Interviewer: A tryptophan on a helix, flanked by hydrophobic and acidic residues, marks this site on an ASCH domain-containing protein from Thermus.

The target is: MPTPMIRFRGEYLEAVASGRKTCTLRFKRPKLQPGDRVRLAFGRRDRPTILEAVVREVAELHIPGEVEVVRVWLEAPTDEEAERLWETMAAEQEGLPSPSYGELLDRACQDSGTDLLDLLVDMVYANTDTVWAIWFEVVDA

The starting minibinder is: SKEEIAELAYDEMKASFKKARPVYKQMKKENPPDVDVDPDGDGDDDGDEVYEKLKKKLKKALLKDVDSDTLMDNFSIYKNYVFNN

In silico complex, binder last:
């Protein structure tokens, strides 16, 4: 079985090799488990630069509340409809505990170098409330 | 108060999204969504160049009167108020 590969744009090589970027976010479920060896491939598909890495954590992040806040304000037909939908959403959440995985989302954004607002806009545009975070550690840097 | 802080964050967030909404609607009209969009932009399959140009326009509208840190702080304040009350 070939070693799994995660492809990156070439401009991310320095950030990954230096350890500043230790996470990547994907909309498709990865076929990866903690402990798996992976190859991180940067740049040209015919001549990539390869770093060897180990997967440390894989998390499925379900963030429908956060996505819905942004969706309501971007997609509602009018300000009045956005406010009405918002008030309905707030009433449904009254007295319920806050989701506990907000810290994991914050860590995923920090470790991937991803702006949370950019991520949420992409998720609204892609019509999904799920993103996969893959943490990795380079072993030959 | 927590309610007053949250109302201010809501009003400021609303103003930013009100500026962005027409740009977002034009964006969806001109470039229907594709599920292969890369959520952190780091993949070599970095998606649609048209989408990335339109997303820059969207961000410019969102950040016309507030910086990104302020907008995200307001979002976090308001989100936490909704979920914790």
């Amino acid at each position: 079985m070939p070693t799994p590969m995660i492809r990156f744009r070439g401009e991310y090589l320095e950030a990954v090799a230096s350890g500043r970027k230790t996470c990547t976010l994907r909309f498709k479920r990865p076929k990866l488990q903690p402990g798996d060896r992976v190859r991180l491939a940067f740049g040209r598909r015919d001549r990539p630069t390869i770093l060897e890495a180990v997967v440390r954590e894989v998390a499925e992040l379900h963030i429908p509340g956060e996505v819905e806040v942004v969706r309501v304000w971007l997609e509602a037909p009018t300000d009045e409809e956005a406010e009405r939908l918002w008030e309905t959403m707030a009433a449904e959440q009254e007295g319920l505990p806050s989701p506990s995985y907000g810290e994991l989302l914050d860590r995923a954004c920090q470790d991937s170098g991803t702006d949370l607002l950019d991520l949420l806009v992409d998720m609204v545009y892609a019509n999904t409330d799920t993103v996969w975070a893959i943490w990795f550690e380079v072993v030959d840097a | 108060s927590k309610e007053e802080i949250a109302e201010l964050a809501y009003d400021e967030m609303k103003a930013s999204f009100k500026k962005a909404r027409p740009v977002y609607k034009q964006m969806k009209k001109e470039n229907p969504p594709d599920v292969d969009v890369d959520p952190d932009g780091d993949g070599d399959d970095d998606g649609d160049e048209v989408y990335e140009k339109l997303k820059k326009k969207l961000k410019k509208a969102l950040l016309k009167d507030v910086d990104s840190d302020t907008l995200m702080d307001n979002f976090s304040i308001y989100k936490n108020y909704v979920f914790n009350n």

How certain is what follows?

Designer: All structures and outcomes are computed predictions, plausible but untested by experiment.

Interviewer: The first step is F75I, in the binder's third helix, where phenylalanine touches target E66, V69, V70 and L120. Does it make association less stable?

Designer: No, predicted association becomes far more stable. Isoleucine keeps E66 and V69, and a compact hydrophobic side chain probably fits better here. This becomes the working design, the reference for further substitutions.

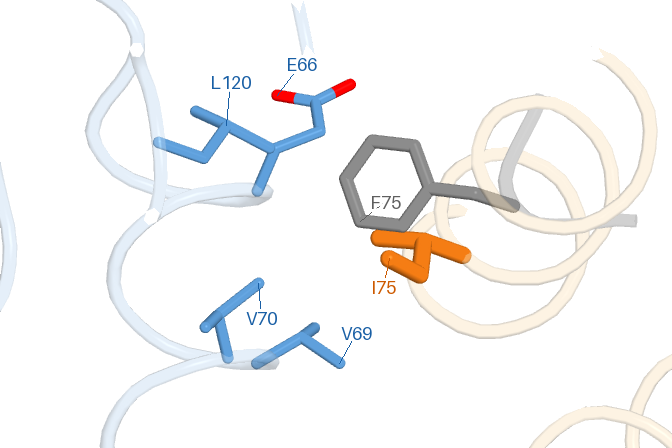
F75I beside target E66, V69, V70 and L120, with the old side chain gray, the new orange and target residues blue. These views use one predicted model apiece and draw its polar contacts as dashes; only those that persist from model to model count as bonds in the text.

Interviewer: Binder K28, in the first helix, rests against target Y125. Would K28H be preferred?

Designer: No, neither is predicted to bind better. Histidine only grazes Y125, suggesting that lysine's contact matters little. K28 stays.

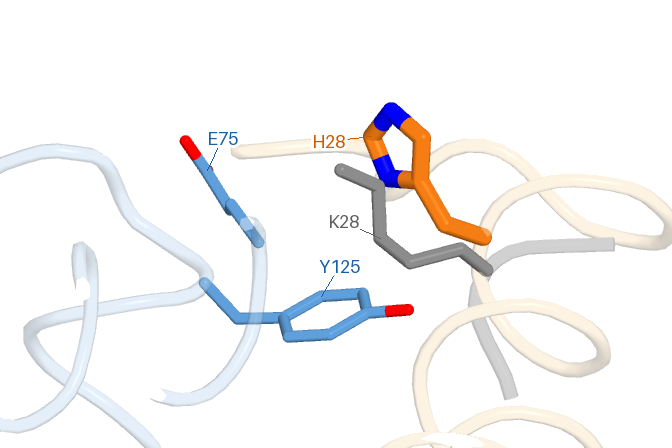
K28H with target E75 and Y125.

Interviewer: Neighboring M27 also touches target Y125. What affinity change is expected for M27Y?

Designer: None to speak of. Tyrosine adds a hydrogen bond to Y125, perhaps merely replacing one with water. Methionine stays.

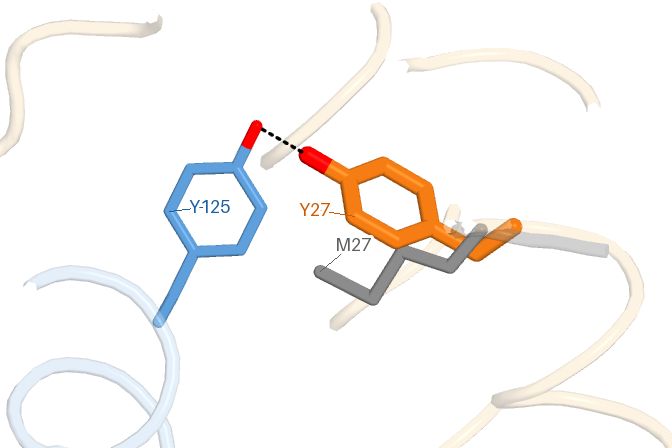
M27Y with target Y125.

Interviewer: In the binder's third helix, L71 meets target L117. Does L71I destabilize the complex?

Designer: No, modelled stability is about the same. Either isomer seems able to cover L117, and leucine remains.

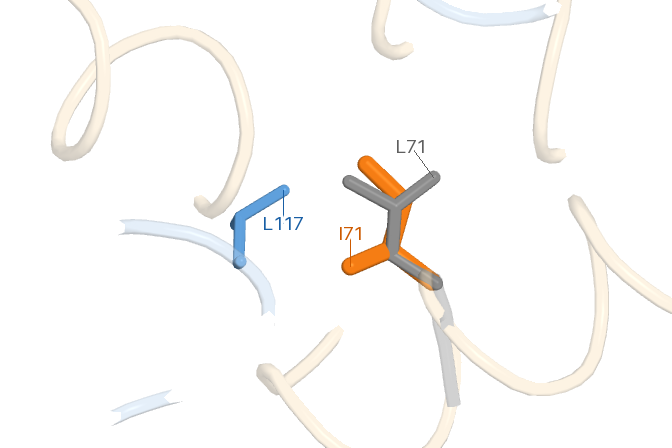
L71I with target L117.

Interviewer: Binder loop residue N31 has no lasting target contact in the working design. Would N31V be preferred?

Designer: Yes, it is predicted to bind better and is carried forward. Valine settles against target Y125, probably giving that ring a nonpolar partner.

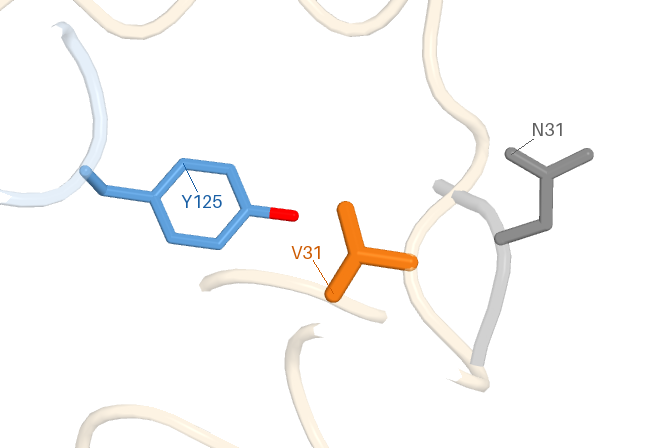
N31V with target Y125, the old binder overlaid on the new pose.

Interviewer: Y10, in the binder's first helix, contacts the target's tryptophan, W73. How should Y10K change affinity?

Designer: Hardly at all, by prediction, so it is not kept. Lysine only brushes target E83, while binder K14 gains a salt bridge there, possibly offsetting the lost aromatic contact.

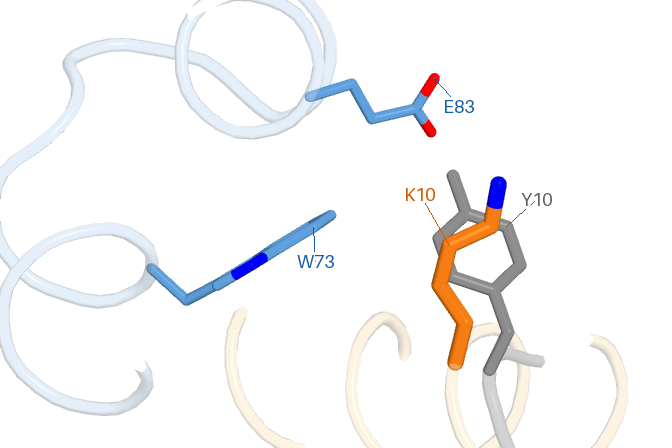
Y10K with target W73 and E83.

Interviewer: E52, in the binder's second helix, forms a salt bridge with target R9. Does E52Y weaken association?

Designer: No, computed stability is similar. Tyrosine finds no consistent partner, so the bridge looks dispensable. E52 stays.

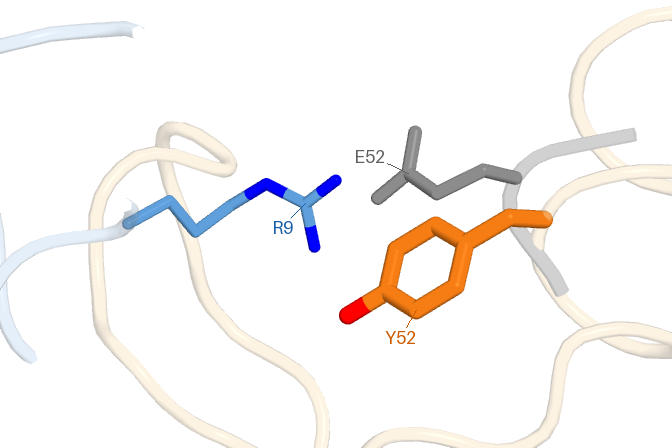
E52Y with target R9.

Interviewer: Binder I75 sits against target E66 and V69. Would I75K be preferred?

Designer: No, the working design is predicted to bind better. Lysine touches V69 but forms no salt bridge with E66, likely leaving an uncompensated charge on a hydrophobic patch.

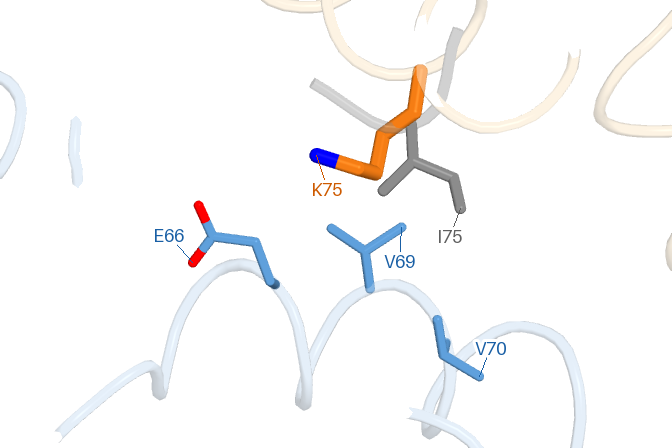
I75K with target E66, V69 and V70.

Interviewer: Binder loop residue P39 nestles among target L25, R26, F27 and L119. What affinity change is expected for P39R?

Designer: Essentially none. Arginine adds salt bridges to target D118 and D122, but immobilizing and dehydrating it may cancel their benefit. Proline remains.

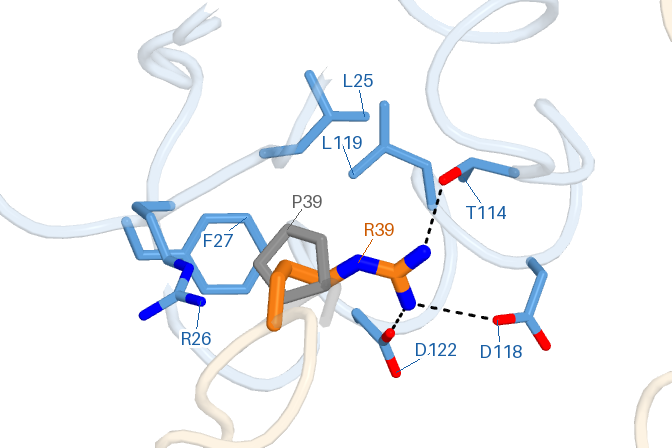
P39R with target L25, R26, F27, T114, D118, L119 and D122.

Interviewer: Does E52D, shortening the binder side chain paired with target R9, make association less stable?

Designer: No, predicted stability holds. Aspartate still bridges to R9, so length seems unimportant here. The working design is unchanged.

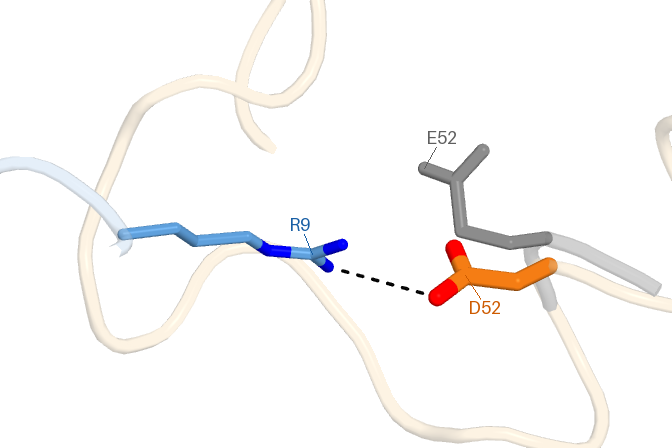
E52D with target R9.

Interviewer: This step combines F17M, I75R and Y78E. Binder F17 touches target V70, W73 and L74, and I75 touches target E66 and V69. Binder Y78 lies against target V69, W73 and W86, hydrogen-bonding to W73. Would the variant be preferred?

Designer: No, the working design is predicted to bind far better. The binder shifts position. Methionine keeps phenylalanine's partners, but arginine only skims target D106 and L116, and glutamate has no stable contact. Charges facing a hydrophobic surface are a plausible cause, though no substitution is isolated.

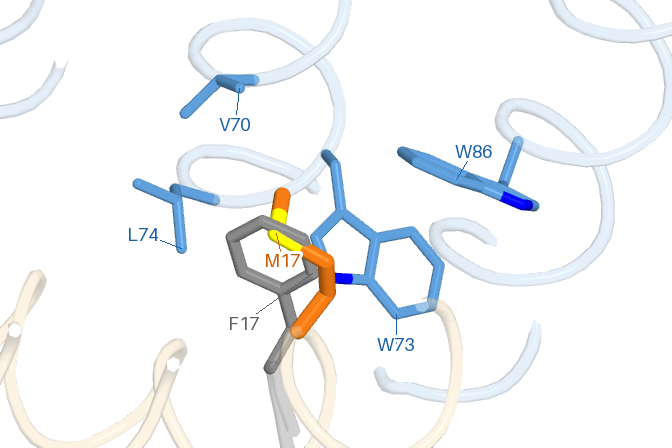
F17M with target V70, W73, L74 and W86.

Interviewer: K55, in the binder's second helix, touches target V121 and pairs with D122. What is expected of K55H?

Designer: No real change in predicted affinity. Histidine keeps V121 and hydrogen-bonds to target D122 and the D118 backbone, apparently an even trade. Lysine stays.

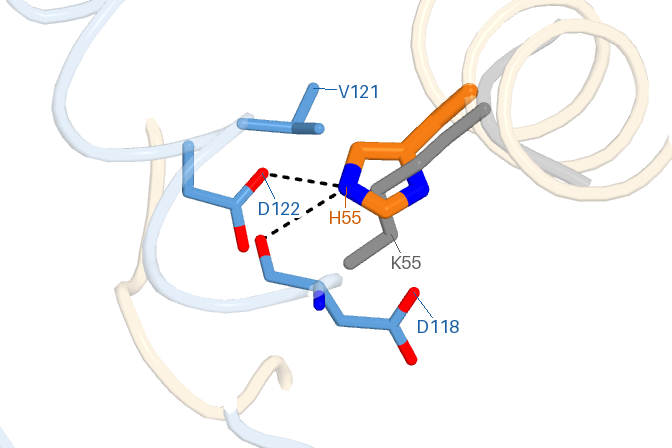
K55H with target D118, V121 and D122.

Interviewer: R21, in the binder's first helix, hydrogen-bonds to the target backbone at W73 and A76, lies along P77 and T78, and bridges to D79. Does R21S destabilize association?

Designer: Yes, modelled association becomes less stable, so arginine stays. Serine bonds to the backbone of target L74 but seems too short to replace that network.

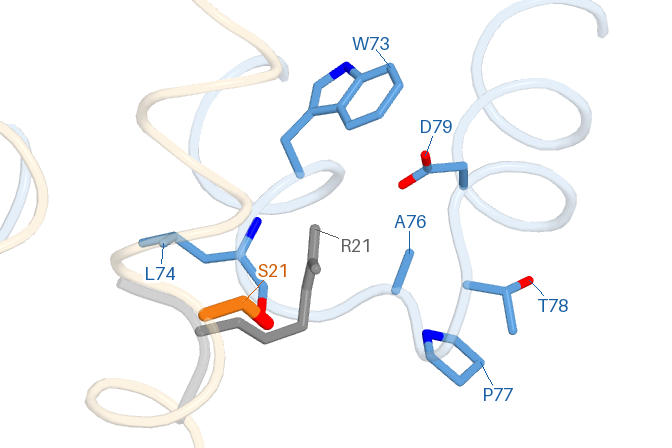
R21S with target W73, L74, A76, P77, T78 and D79.

Interviewer: Now Y10K, D48Y and K59L come together. Binder Y10 touches target W73. In the binder's second helix, D48 pairs with target R9, while K59 bridges to target D115 and D118 and touches L117. Would this variant be preferred?

Designer: Yes, it is predicted to bind better and becomes the working design. K10 bridges to target E83 and E87, Y48 leans on R9, and L59 covers L117 and D118. Charge pairing and nonpolar packing may both help. Y10K alone makes little difference in the earlier step, and credit cannot be divided here.

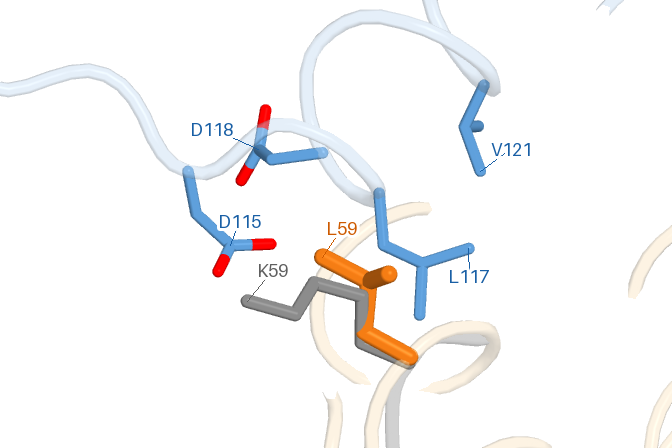
K59L with target D115, L117, D118 and V121.

Interviewer: K79, in the binder's third helix, contacts target G65, E66, V69 and W86, with a salt bridge to E66 and a hydrogen bond to S100. What affinity change is expected for K79L?

Designer: Nothing appreciable. Leucine loses the polar bonds but preserves the packing, which may matter more. K79 remains.

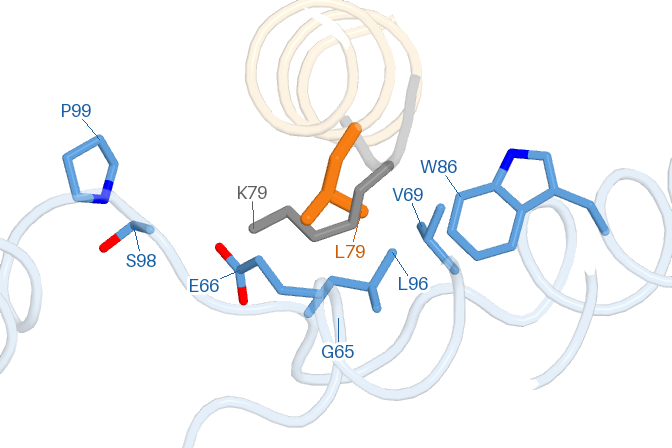
K79L with target G65, E66, V69, W86, L96, S98 and P99.

Interviewer: K14, in the binder's first helix, touches target W73 and D79 and pairs with E83. Does K14G loosen association?

Designer: No, computed stability is much the same, although glycine scarcely reaches W73 and D79. The contacts do not explain this tolerance. Lysine stays.

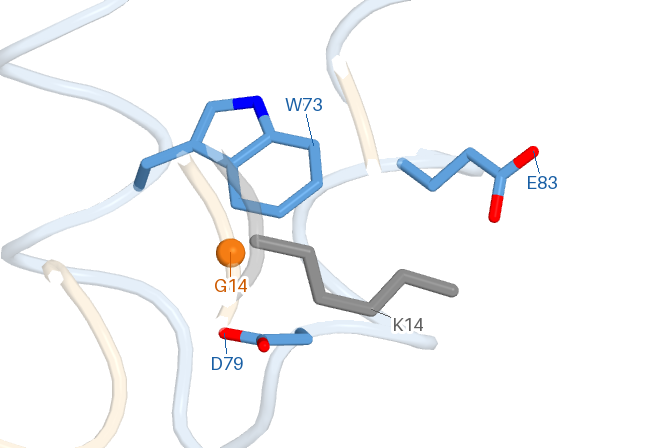
K14G with target W73, D79 and E83.

Interviewer: Binder loop residue D42 forms salt bridges with target R7 and R45. Would D42G be preferred?

Designer: No, neither is predicted to bind better, and D42 remains. Glycine hardly meets R7, but binder D40 gains a backbone hydrogen bond with target R9, which may compensate.

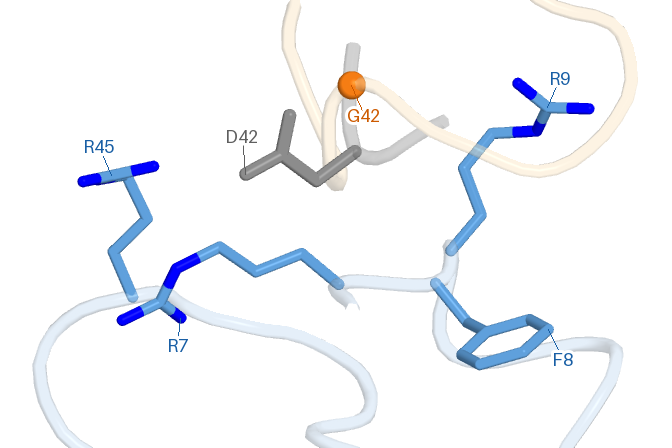
D42G with target R7, F8, R9 and R45.

Interviewer: Binder K10 pairs with target E83 and E87. What is the expected affinity change for K10Q?

Designer: None of note. Glutamine makes no persistent contact, suggesting that those salt bridges add little. K10 stays.

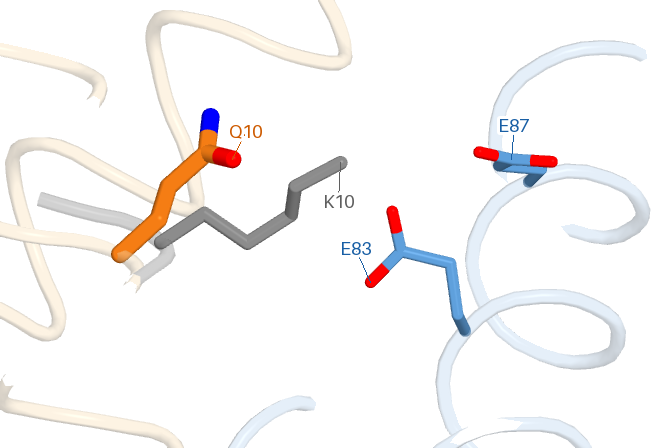
K10Q with target E83 and E87.

Interviewer: Which design comes out best overall?

Designer: The one carrying Y10K, N31V, D48Y, K59L and F75I, which is predicted to bind far better than the start, with a confidently modelled interface.

Its sequence is: SKEEIAELAKDEMKASFKKARPVYKQMKKEVPPDVDVDPDGDGDDDGYEVYEKLKKKLLKALLKDVDSDTLMDNISIYKNYVFNN

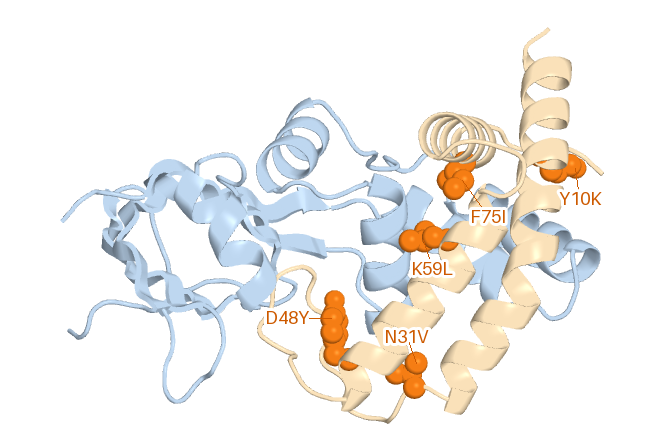
The whole final complex, with the target pale blue, the binder pale orange and side chains differing from the start as orange spheres.

Interviewer: What does this target want from a binder?

Designer: The predictions favor compact hydrophobic side chains at binder position 75, against target V69, and at 31, against target Y125. They favor arginine at 21, reaching the target backbone and D79. Binder F17 and Y78 cover target W73, while Y48 and L59 meet target R9 and L117, though none of these is varied alone.

Individual salt bridges from binder positions 10, 14, 42, 52, 55 and 79 appear replaceable, and extra ones at 39 bring no predicted gain. The predictions disfavor shortening R21 to serine, placing phenylalanine at 75, and introducing charge at 75 or, less certainly, at 78.